# Designing an antibody against archaeal tRNA-guanine(15) transglycosylase

A helical phenylalanine, with a lysine beside it, marks this site on archaeal tRNA-guanine(15) transglycosylase. The binder is an antibody Fv. All structures here are modeled, so read every effect on binding as a prediction.

Target sequence: MKIKSRNVLRKTDEKALINDIVEAFGDASAFINKKLEHVATDEWEFIFVEGESMLFKVEGKVFPTVKGALRLNPARRRVVVDPGAVKFLINGADVMGPGVVEADPSIKEGDLVIVVEKAHGKALAIGRALVAGNEMPGKKGKAVKSIHYVGDELWNLEQK

Starting design: VH: QVQLQQSGAEVKKPGESLKISCKGSGYSFTDAFVGWVRQMPGKGLEWMGIIYPGDSYIRYSPSFQGQVTISADKSISTAYMQWSSLKASDTAMYYCARDEAFDLDGDIFQIIDGFDIWGQGTMVTVSS VL: DIQMTQSPSTLSASVGDRVTITCRASQSINTHVAWYQQKPGKAPKLLIYQTSKLQSGVPSRFSGSESGTEFTLTISSLQPDDFATYYCQQFHGGLYTFGQGTKLEIK

Modelled complex:
């Protein structure tokens, strides 16, 4: 993944972004008084916070990366998985319904979601819901399509 | 000391059912994965699926989804693979193998991403 | 399925030779590779995990490396015990994928 542009956000764009984060998640403290940069690559657009990829653009919407979800620790849009599922999710597998312990009942089909592990609630992946949140536990087949996960190219962009 | 002991060779006819076993010893059976690998006569290795006995989480290779059933009984440290109706094309050596998982800080972490301990294999012959 | 293209399929070599076996992944992203040795009538034995780490009890003449999507198993000085079939394997997208195998034969 190659960076094609990297620019500090203009103040108007920064204000709009912070308002969107507050509206979506209720807390934007991780972004206040920080160096915010728009970063475009050949695959993804990001918002970097102090040089780390905290948000990315997915289907026209800004959403936390896994690193962003770890810092924001949002209460909404969470899909909680069993320990046995973790190794597959940090390797890019989709979430299978039998591996879902619980999911935010406000999740609708097509929503972006944060996949977290049961033991500590740590974010592992970002995905797209394939069914409503209340239908995920025990569902035969796939429940969440994986988009971005711990250890993928997006995750590793900043560790170089 | 760490071992996976598989059930003995099987000679079957097409259409018969079969359940083969893989017993783990010398390690915590619920803290590692058990995978299944097919090797057809004179051919390479093919991953079939895997189970985490600790929570019964199962994944199948797309090539084998719906063709076999993987299960485990953690009370006797044993994993199983089962066919409801064997075909002549199921003639092969079947291995179970351990993919080790470590619990760091209460999380499960996989550092090998491969199979460190293998059973001796179960030869399954299906012929009329 | 993610494909692992292993080459060569057969390799003839003499004791003392340096040999190299290659696997190419169909996708390049952040893949770890394991290498296995299998002798006739026996189960595979893990040699290398995480691309370059030696499994306990494996001689140091075995090494693993990567460049892009290409993964390499090297035996620096071939010993009589090393004549076997070798497999690479990756774990990606929730799938274990083996290469087709390389039969290493005595010349």
């Amino acid at each position: 993944m190659k960076i094609k542009s990297r620019n500090v956000l203009r103040k108007t764009d920064e204000k709009a972004l912070i308002n969107d984060i507050v509206e979506a998640f209720g807390d934007a403290s991780a972004f206040i008084n920080k160096k915010l940069e728009h970063v475009a690559t050949d695959e993804w657009e990001f918002i970097f916070v102090e040089g780390e990829s905290m948000l990315f653009k997915v289907e026209g919407k800004v959403f936390p990366t896994v690193k962003g979800a770890l810092r924001l620790n949002p209460a909404r849009r969470r899909v909680v998985v069993d320990p046995g599922a973790v190794k597959f999710l940090i390797n890019g597998a989709d979430v299978m319904g039998p591996g879902v312990v619980e999911a935010d009942p406000s999740i609708k089909e097509g929503d972006l979601v944060i996949v977290v592990e049961k033991a500590h609630g740590k974010a592992l992946a970002i995905g797209r819901a394939l069914v409503a949140g209340n239908e995920m536990p025990g569902k035969k087949g796939k429940a969440v399509k994986s988009i971005h996960y711990v250890g993928d190219e997006l995750w590793n962009l900043e560790q170089k | 000391q760490v071992q996976l002991q598989q059930s003995g060779a099987e000679v079957k006819k097409p259409g018969e059912s079969l359940k083969i076993s893989c017993k783990g010893s010398g390690y915590s059976f619920t803290d590692a994965f058990v995978g299944w690998v097919r090797q057809m006569p004179g051919k390479g290795l093919e991953w079939m699926g895997i189970i985490y006995p600790g929570d019964s989480y199962i994944r199948y290779s797309p090539s084998f989804q719906g063709q076999v059933t993987i299960s485990a009984d953690k009370s006797i440290s044993t994993a199983y693979m089962q066919w409801s109706s064997l075909k002549a094309s199921d003639t092969a050596m079947y291995y179970c193998a351990r993919d080790e998982a470590f619990d760091l800080d209460g999380d499960i972490f996989q550092i090998i991403d491969g199979f460190d301990i293998w059973g001796q294999g179960t030869m399954v012959t299906v012929s009329s | 399925d993610i494909q692992m293209t292993q080459s060569p399929s057969t390799l003839s070599a003499s004791v003392g030779d340096r040999v190299t076996i290659t696997c190419r992944a169909s996708q390049s992203i952040n893949t770890h590779v394991a290498w296995y040795q299998q002798k006739p009538g026996k189960a595979p034995k893990l040699l290398i995990y995480q691309t370059s780490k030696l499994q306990s009890g494996v001689p140091s003449r075995f090494s693993g490396s990567e460049s892009g999507t290409e993964f390499t198993l090297t035996i620096s000085s071939l010993q009589p015990d090393d004549f076997a079939t070798y497999y690479c394997q990756q774990f990606h997208g929730g799938l274990y994928t083996f290469g087709q195998g390389t039969k290493l034969e005595i010349k």

Numbering is sequential along each chain. Binder residues carry HC (heavy chain) or LC (light chain), and unprefixed residues belong to the target. Each mutant is compared with the parent sequence, the best design so far.

## HC I112V

Problem: What does shortening this CDR-H3 side chain do?

Solution: Predicted affinity rises, and the mutation is kept. HC Ile112 has no steady contact, whereas the valine's backbone hydrogen-bonds to Lys87. HC Phe109 gains packing on Val150 and Trp155, and HC Ile111 on Ile90. Two hydrogen bonds disappear elsewhere, but the loop probably settles better.

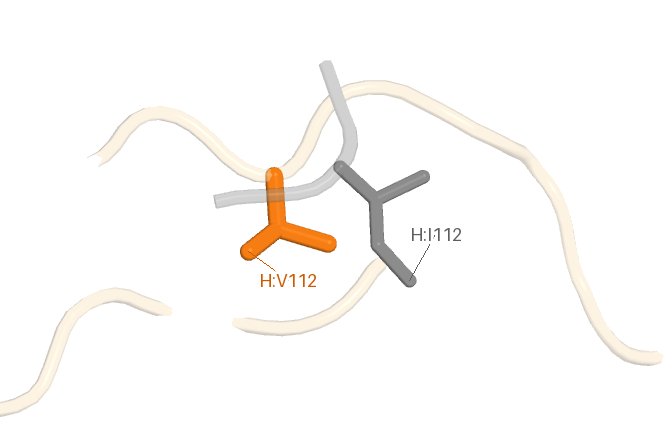
HC I112V, with no target residue near enough to draw; close-ups show old side chains gray, new ones orange and target residues blue. Throughout, dashed lines are the polar contacts of just the one model drawn; the description keeps to bonds found in a majority of the models.

## HC Y52H/R59S and LC F91L

Problem: How do three smaller side chains fare?

Solution: Predicted affinity falls sharply, with no reliable pose. In the parent sequence, HC Tyr52 rests on Gly84, while HC Arg59 and LC Phe91 both touch Phe88. Shrinking them may uncover the helix.

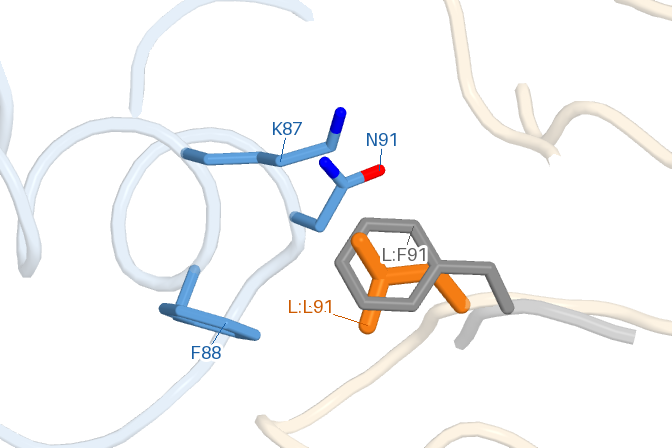
LC F91L beside Lys87, Phe88 and Asn91.

## LC F91Y

Problem: What follows from adding one hydroxyl in CDR-L3?

Solution: A steep fall in predicted affinity follows, and the pose is uncertain. LC Phe91 lies against Lys87, Phe88 and Asn91, where this parent sequence may leave little room for a hydroxyl.

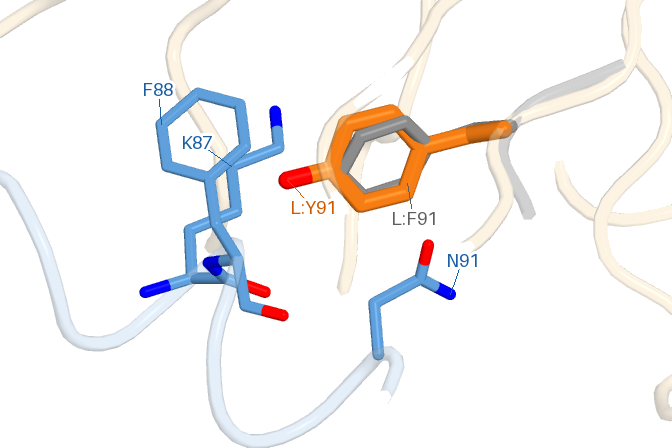
LC F91Y overlaid on the parent pose, with Lys87, Phe88 and Asn91.

## HC I50T/L104I and LC G94N

Problem: How does this mutant, altered in three loops, compare?

Solution: Its predicted affinity falls far, and no placement is convincing. Originally HC Ile50 contacts Phe88, HC Leu104 contacts Pro83 and Val86, and the LC Gly94 backbone bonds to Asn91. Any of these could be disturbed.

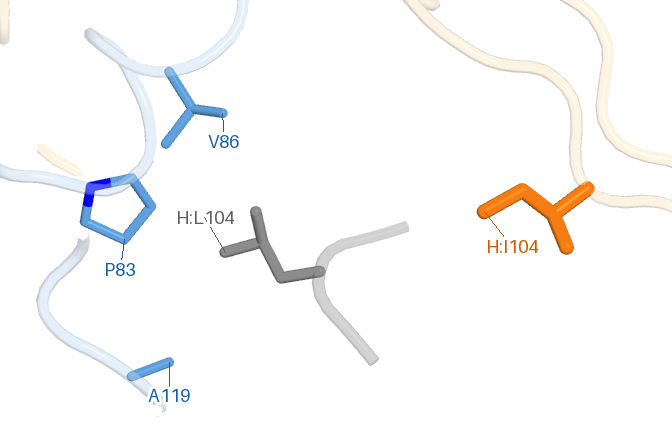
HC L104I overlaid on the parent pose, with Pro83, Val86 and Ala119.

## HC I111Y and LC I29A/G94F

Problem: What do two new rings and an alanine bring?

Solution: They bring a large fall in predicted affinity and an unresolved pose. LC Ile29 only grazes Glu153, so likelier causes are crowding where HC Ile111 meets Ile90, or strain where LC Gly94 bonds to Asn91.

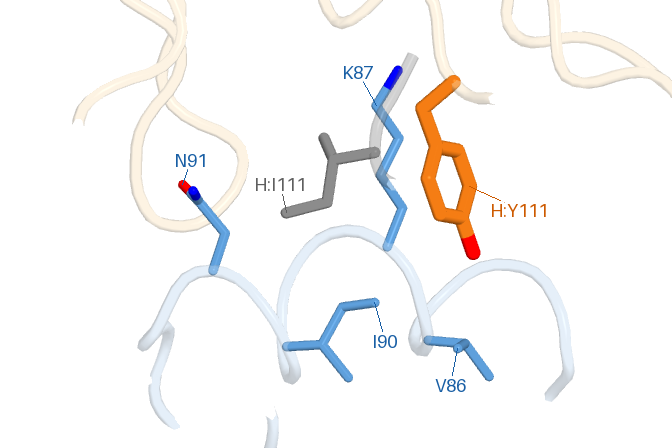
HC I111Y overlaid on the parent pose, with Val86, Lys87, Ile90 and Asn91.

## HC D105S and LC G94P

Problem: Which way do serine and proline move the prediction?

Solution: Predicted affinity falls heavily, leaving no trustworthy pose. HC Asp105 normally bonds to His120, and LC Gly94 to Asn91. Proline restricts the backbone and lacks an amide hydrogen, which could disrupt CDR-L3, though neither mutation is isolated.

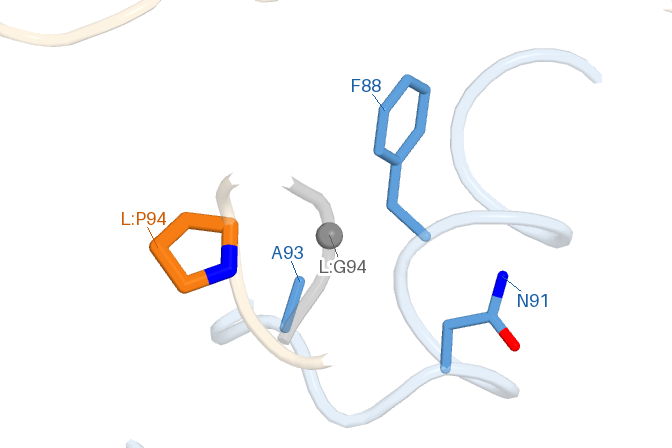
LC G94P near Phe88, Asn91 and Ala93.

## HC F33Y and LC H92F

Problem: What happens when two rings are exchanged?

Solution: Predicted affinity rises, and both mutations join the parent sequence. HC Tyr33 retains the packing on Gly84, Lys87 and Phe88 and adds a hydrogen bond to the Gly84 backbone. Position LC 92 loses its backbone bond to Asn91, while HC Asp113 gains a salt bridge to Lys87. The new polar contacts plausibly outweigh the losses.

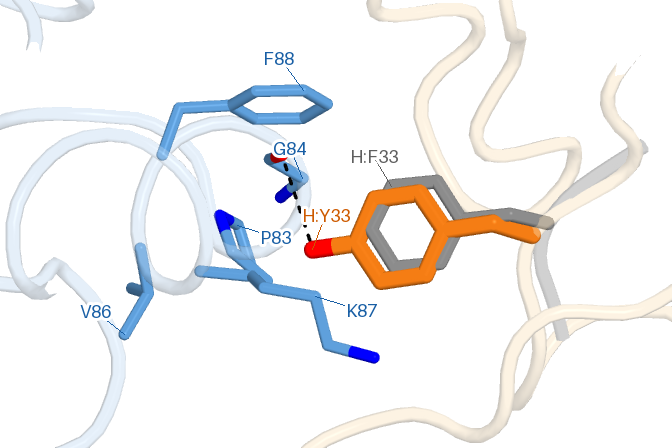
HC F33Y beside Gly84, Lys87 and Phe88.

## HC Y52I/L104T/D105S

Problem: How does the heavy chain respond to these three mutations?

Solution: Predicted affinity falls drastically, and the pose is in doubt. At stake are HC Tyr52 on Gly84, HC Leu104 against Glu117 and Lys122, and the HC Asp105 bond to His120. Their effects cannot be separated.

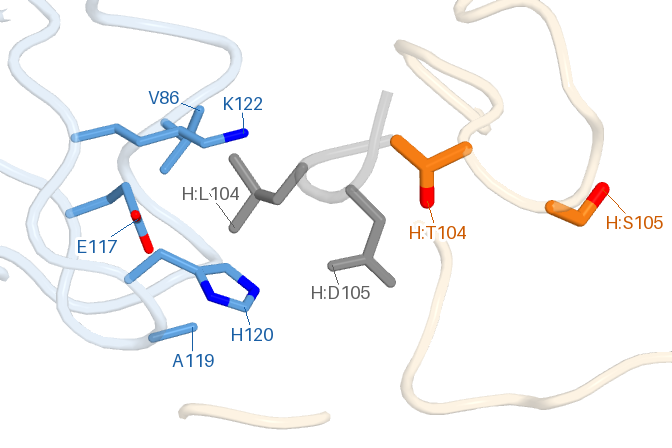
HC L104T/D105S overlaid on the parent pose, with Glu117, His120 and Lys122.

## HC Y57D and LC Y96F

Problem: What comes of replacing two tyrosines?

Solution: The result is a large fall in predicted affinity. HC Tyr57 covers Gly84, Ala85, Phe88 and Gly99, but aspartate reaches only Gly84. LC Phe96 still touches Phe88 and adds Lys87, so trading the broad HC ring for a charge is the likelier cause.

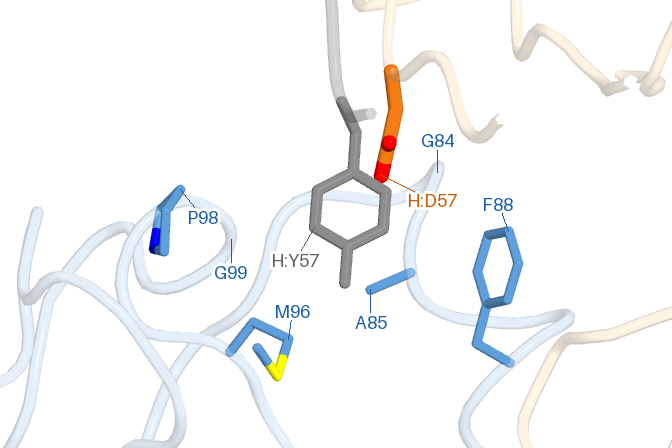
HC Y57D near Gly84, Ala85, Phe88 and Gly99.

## HC Y52F

Problem: What does removing this CDR-H2 hydroxyl do?

Solution: Predicted affinity falls sharply. The pose shifts, the ring moves from Gly84 to His120, and HC Tyr33 leaves Phe88. The tyrosine makes no evident hydrogen bond to the target, so its contacts do not explain the hydroxyl's importance.

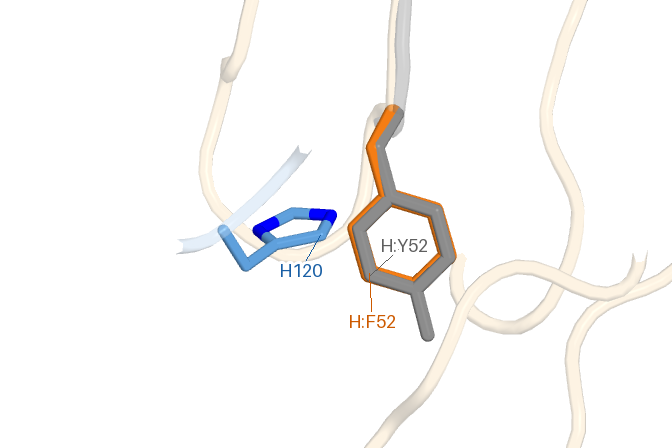
HC Y52F near His120, with the parent binder overlaid on the new pose.

## HC L104P and LC G94N

Problem: How do proline and asparagine fare together?

Solution: This mutant's predicted affinity falls. HC Leu104 packs on Glu117 and bonds through its backbone to Lys122, while proline merely brushes Lys122. LC Asn94, like the glycine, makes only faint contact. The lost CDR-H3 contacts may be responsible.

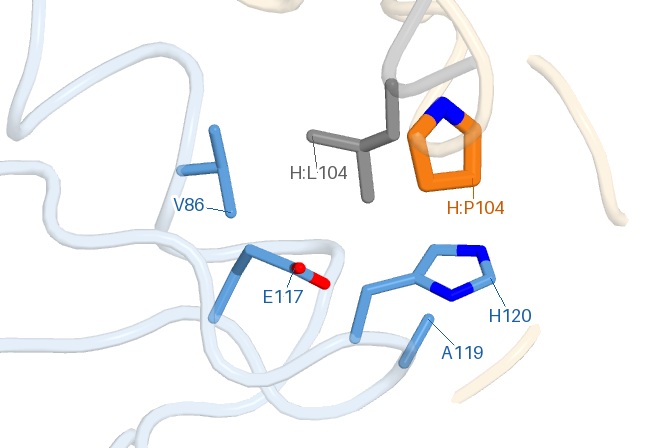
HC L104P near Val86, Glu117 and His120.

## HC Y33R/F102Y

Problem: What is the effect of a new charge and a new hydroxyl?

Solution: Predicted affinity falls steeply, without a dependable pose. Arginine replaces the ring lying on Gly84, Lys87 and Phe88, and might repel the lysine. The hydroxyl may also suit the Pro83, Val86 and Lys87 surface under HC Phe102 poorly.

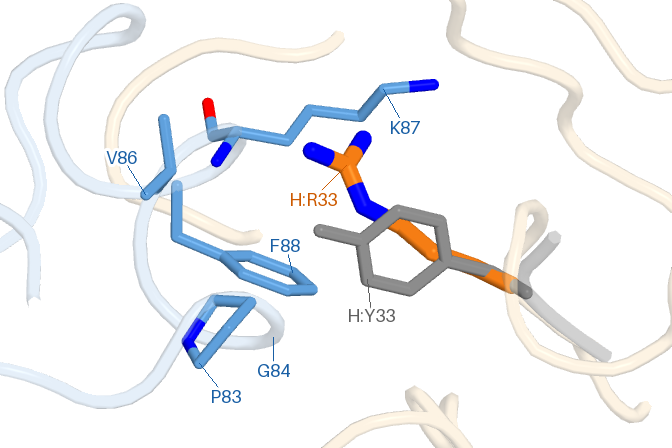
HC Y33R overlaid on the parent pose, with Gly84, Lys87 and Phe88.

## HC D55S/F102P and LC F91Y

Problem: How does this combination across three loops compare?

Solution: Predicted affinity rises, and all three mutations carry forward. HC Asp55 sits near the like-charged Asp82, whereas serine hydrogen-bonds to it, probably relieving repulsion. HC Pro102 keeps contact with Val86 and Lys87. LC Tyr91 packs on Asn91, which the phenylalanine by now only skims. That mutation lowers predicted affinity alone in an earlier parent sequence, so context appears to matter.

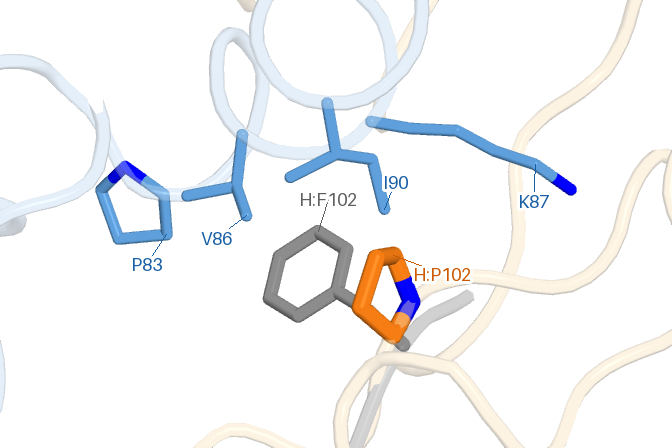
HC F102P beside Pro83, Val86, Lys87 and Ile90.

## HC D105S and LC H32K

Problem: What happens when an acid goes and a lysine arrives?

Solution: A rise in predicted affinity makes this the new parent sequence. LC Lys32 keeps the histidine's bond to Asn91 and trades one with Tyr149 for one with the Ile90 backbone, perhaps through its longer reach. HC Ser105 gives up the bond to His120, so that bond seems dispensable here. Neither mutation can take sole credit.

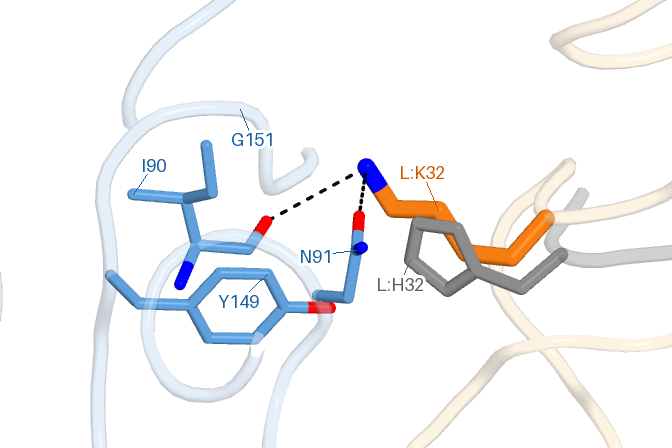
LC H32K near Ile90, Asn91 and Tyr149.

## What this target wants

The best design carries HC F33Y/D55S/F102P/D105S/I112V and LC H32K/F91Y/H92F. Its predicted affinity is far above the start's, and its modeled interface is confident.

Final design: VH: QVQLQQSGAEVKKPGESLKISCKGSGYSFTDAYVGWVRQMPGKGLEWMGIIYPGSSYIRYSPSFQGQVTISADKSISTAYMQWSSLKASDTAMYYCARDEAPDLSGDIFQIVDGFDIWGQGTMVTVSS VL: DIQMTQSPSTLSASVGDRVTITCRASQSINTKVAWYQQKPGKAPKLLIYQTSKLQSGVPSRFSGSESGTEFTLTISSLQPDDFATYYCQQYFGGLYTFGQGTKLEIK

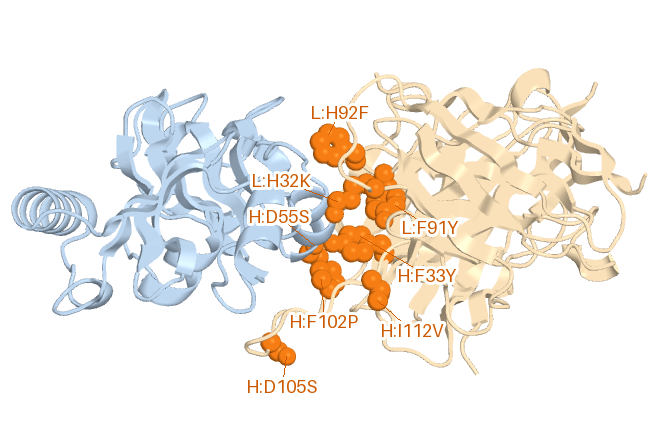
The final complex, with the target pale blue, the binder pale orange and mutated side chains as orange spheres.

The predictions favor covering the helix around Gly84 and Phe88 with tyrosines at HC 33, 52 and 57, supported by HC Ile50, HC Arg59 and LC Tyr96. Lys87 pairs with the acids HC Asp99 and HC Asp113, and Asp82 with a neutral hydrogen-bonding partner, HC Ser55.

In CDR-H3, the models favor valine at HC 112 and nonpolar side chains at HC 102, 104, 109 and 111, spread over Val86, Ile90, Glu117 and Val150. Asn91 takes hydrogen bonds from LC Lys32 and the LC Gly93 backbone.

The predictions argue against replacing HC Tyr52 and, less directly, against charges at HC 33 or 57 and substitutions at HC Leu104 or LC Gly94, all of which are tested only alongside other mutations.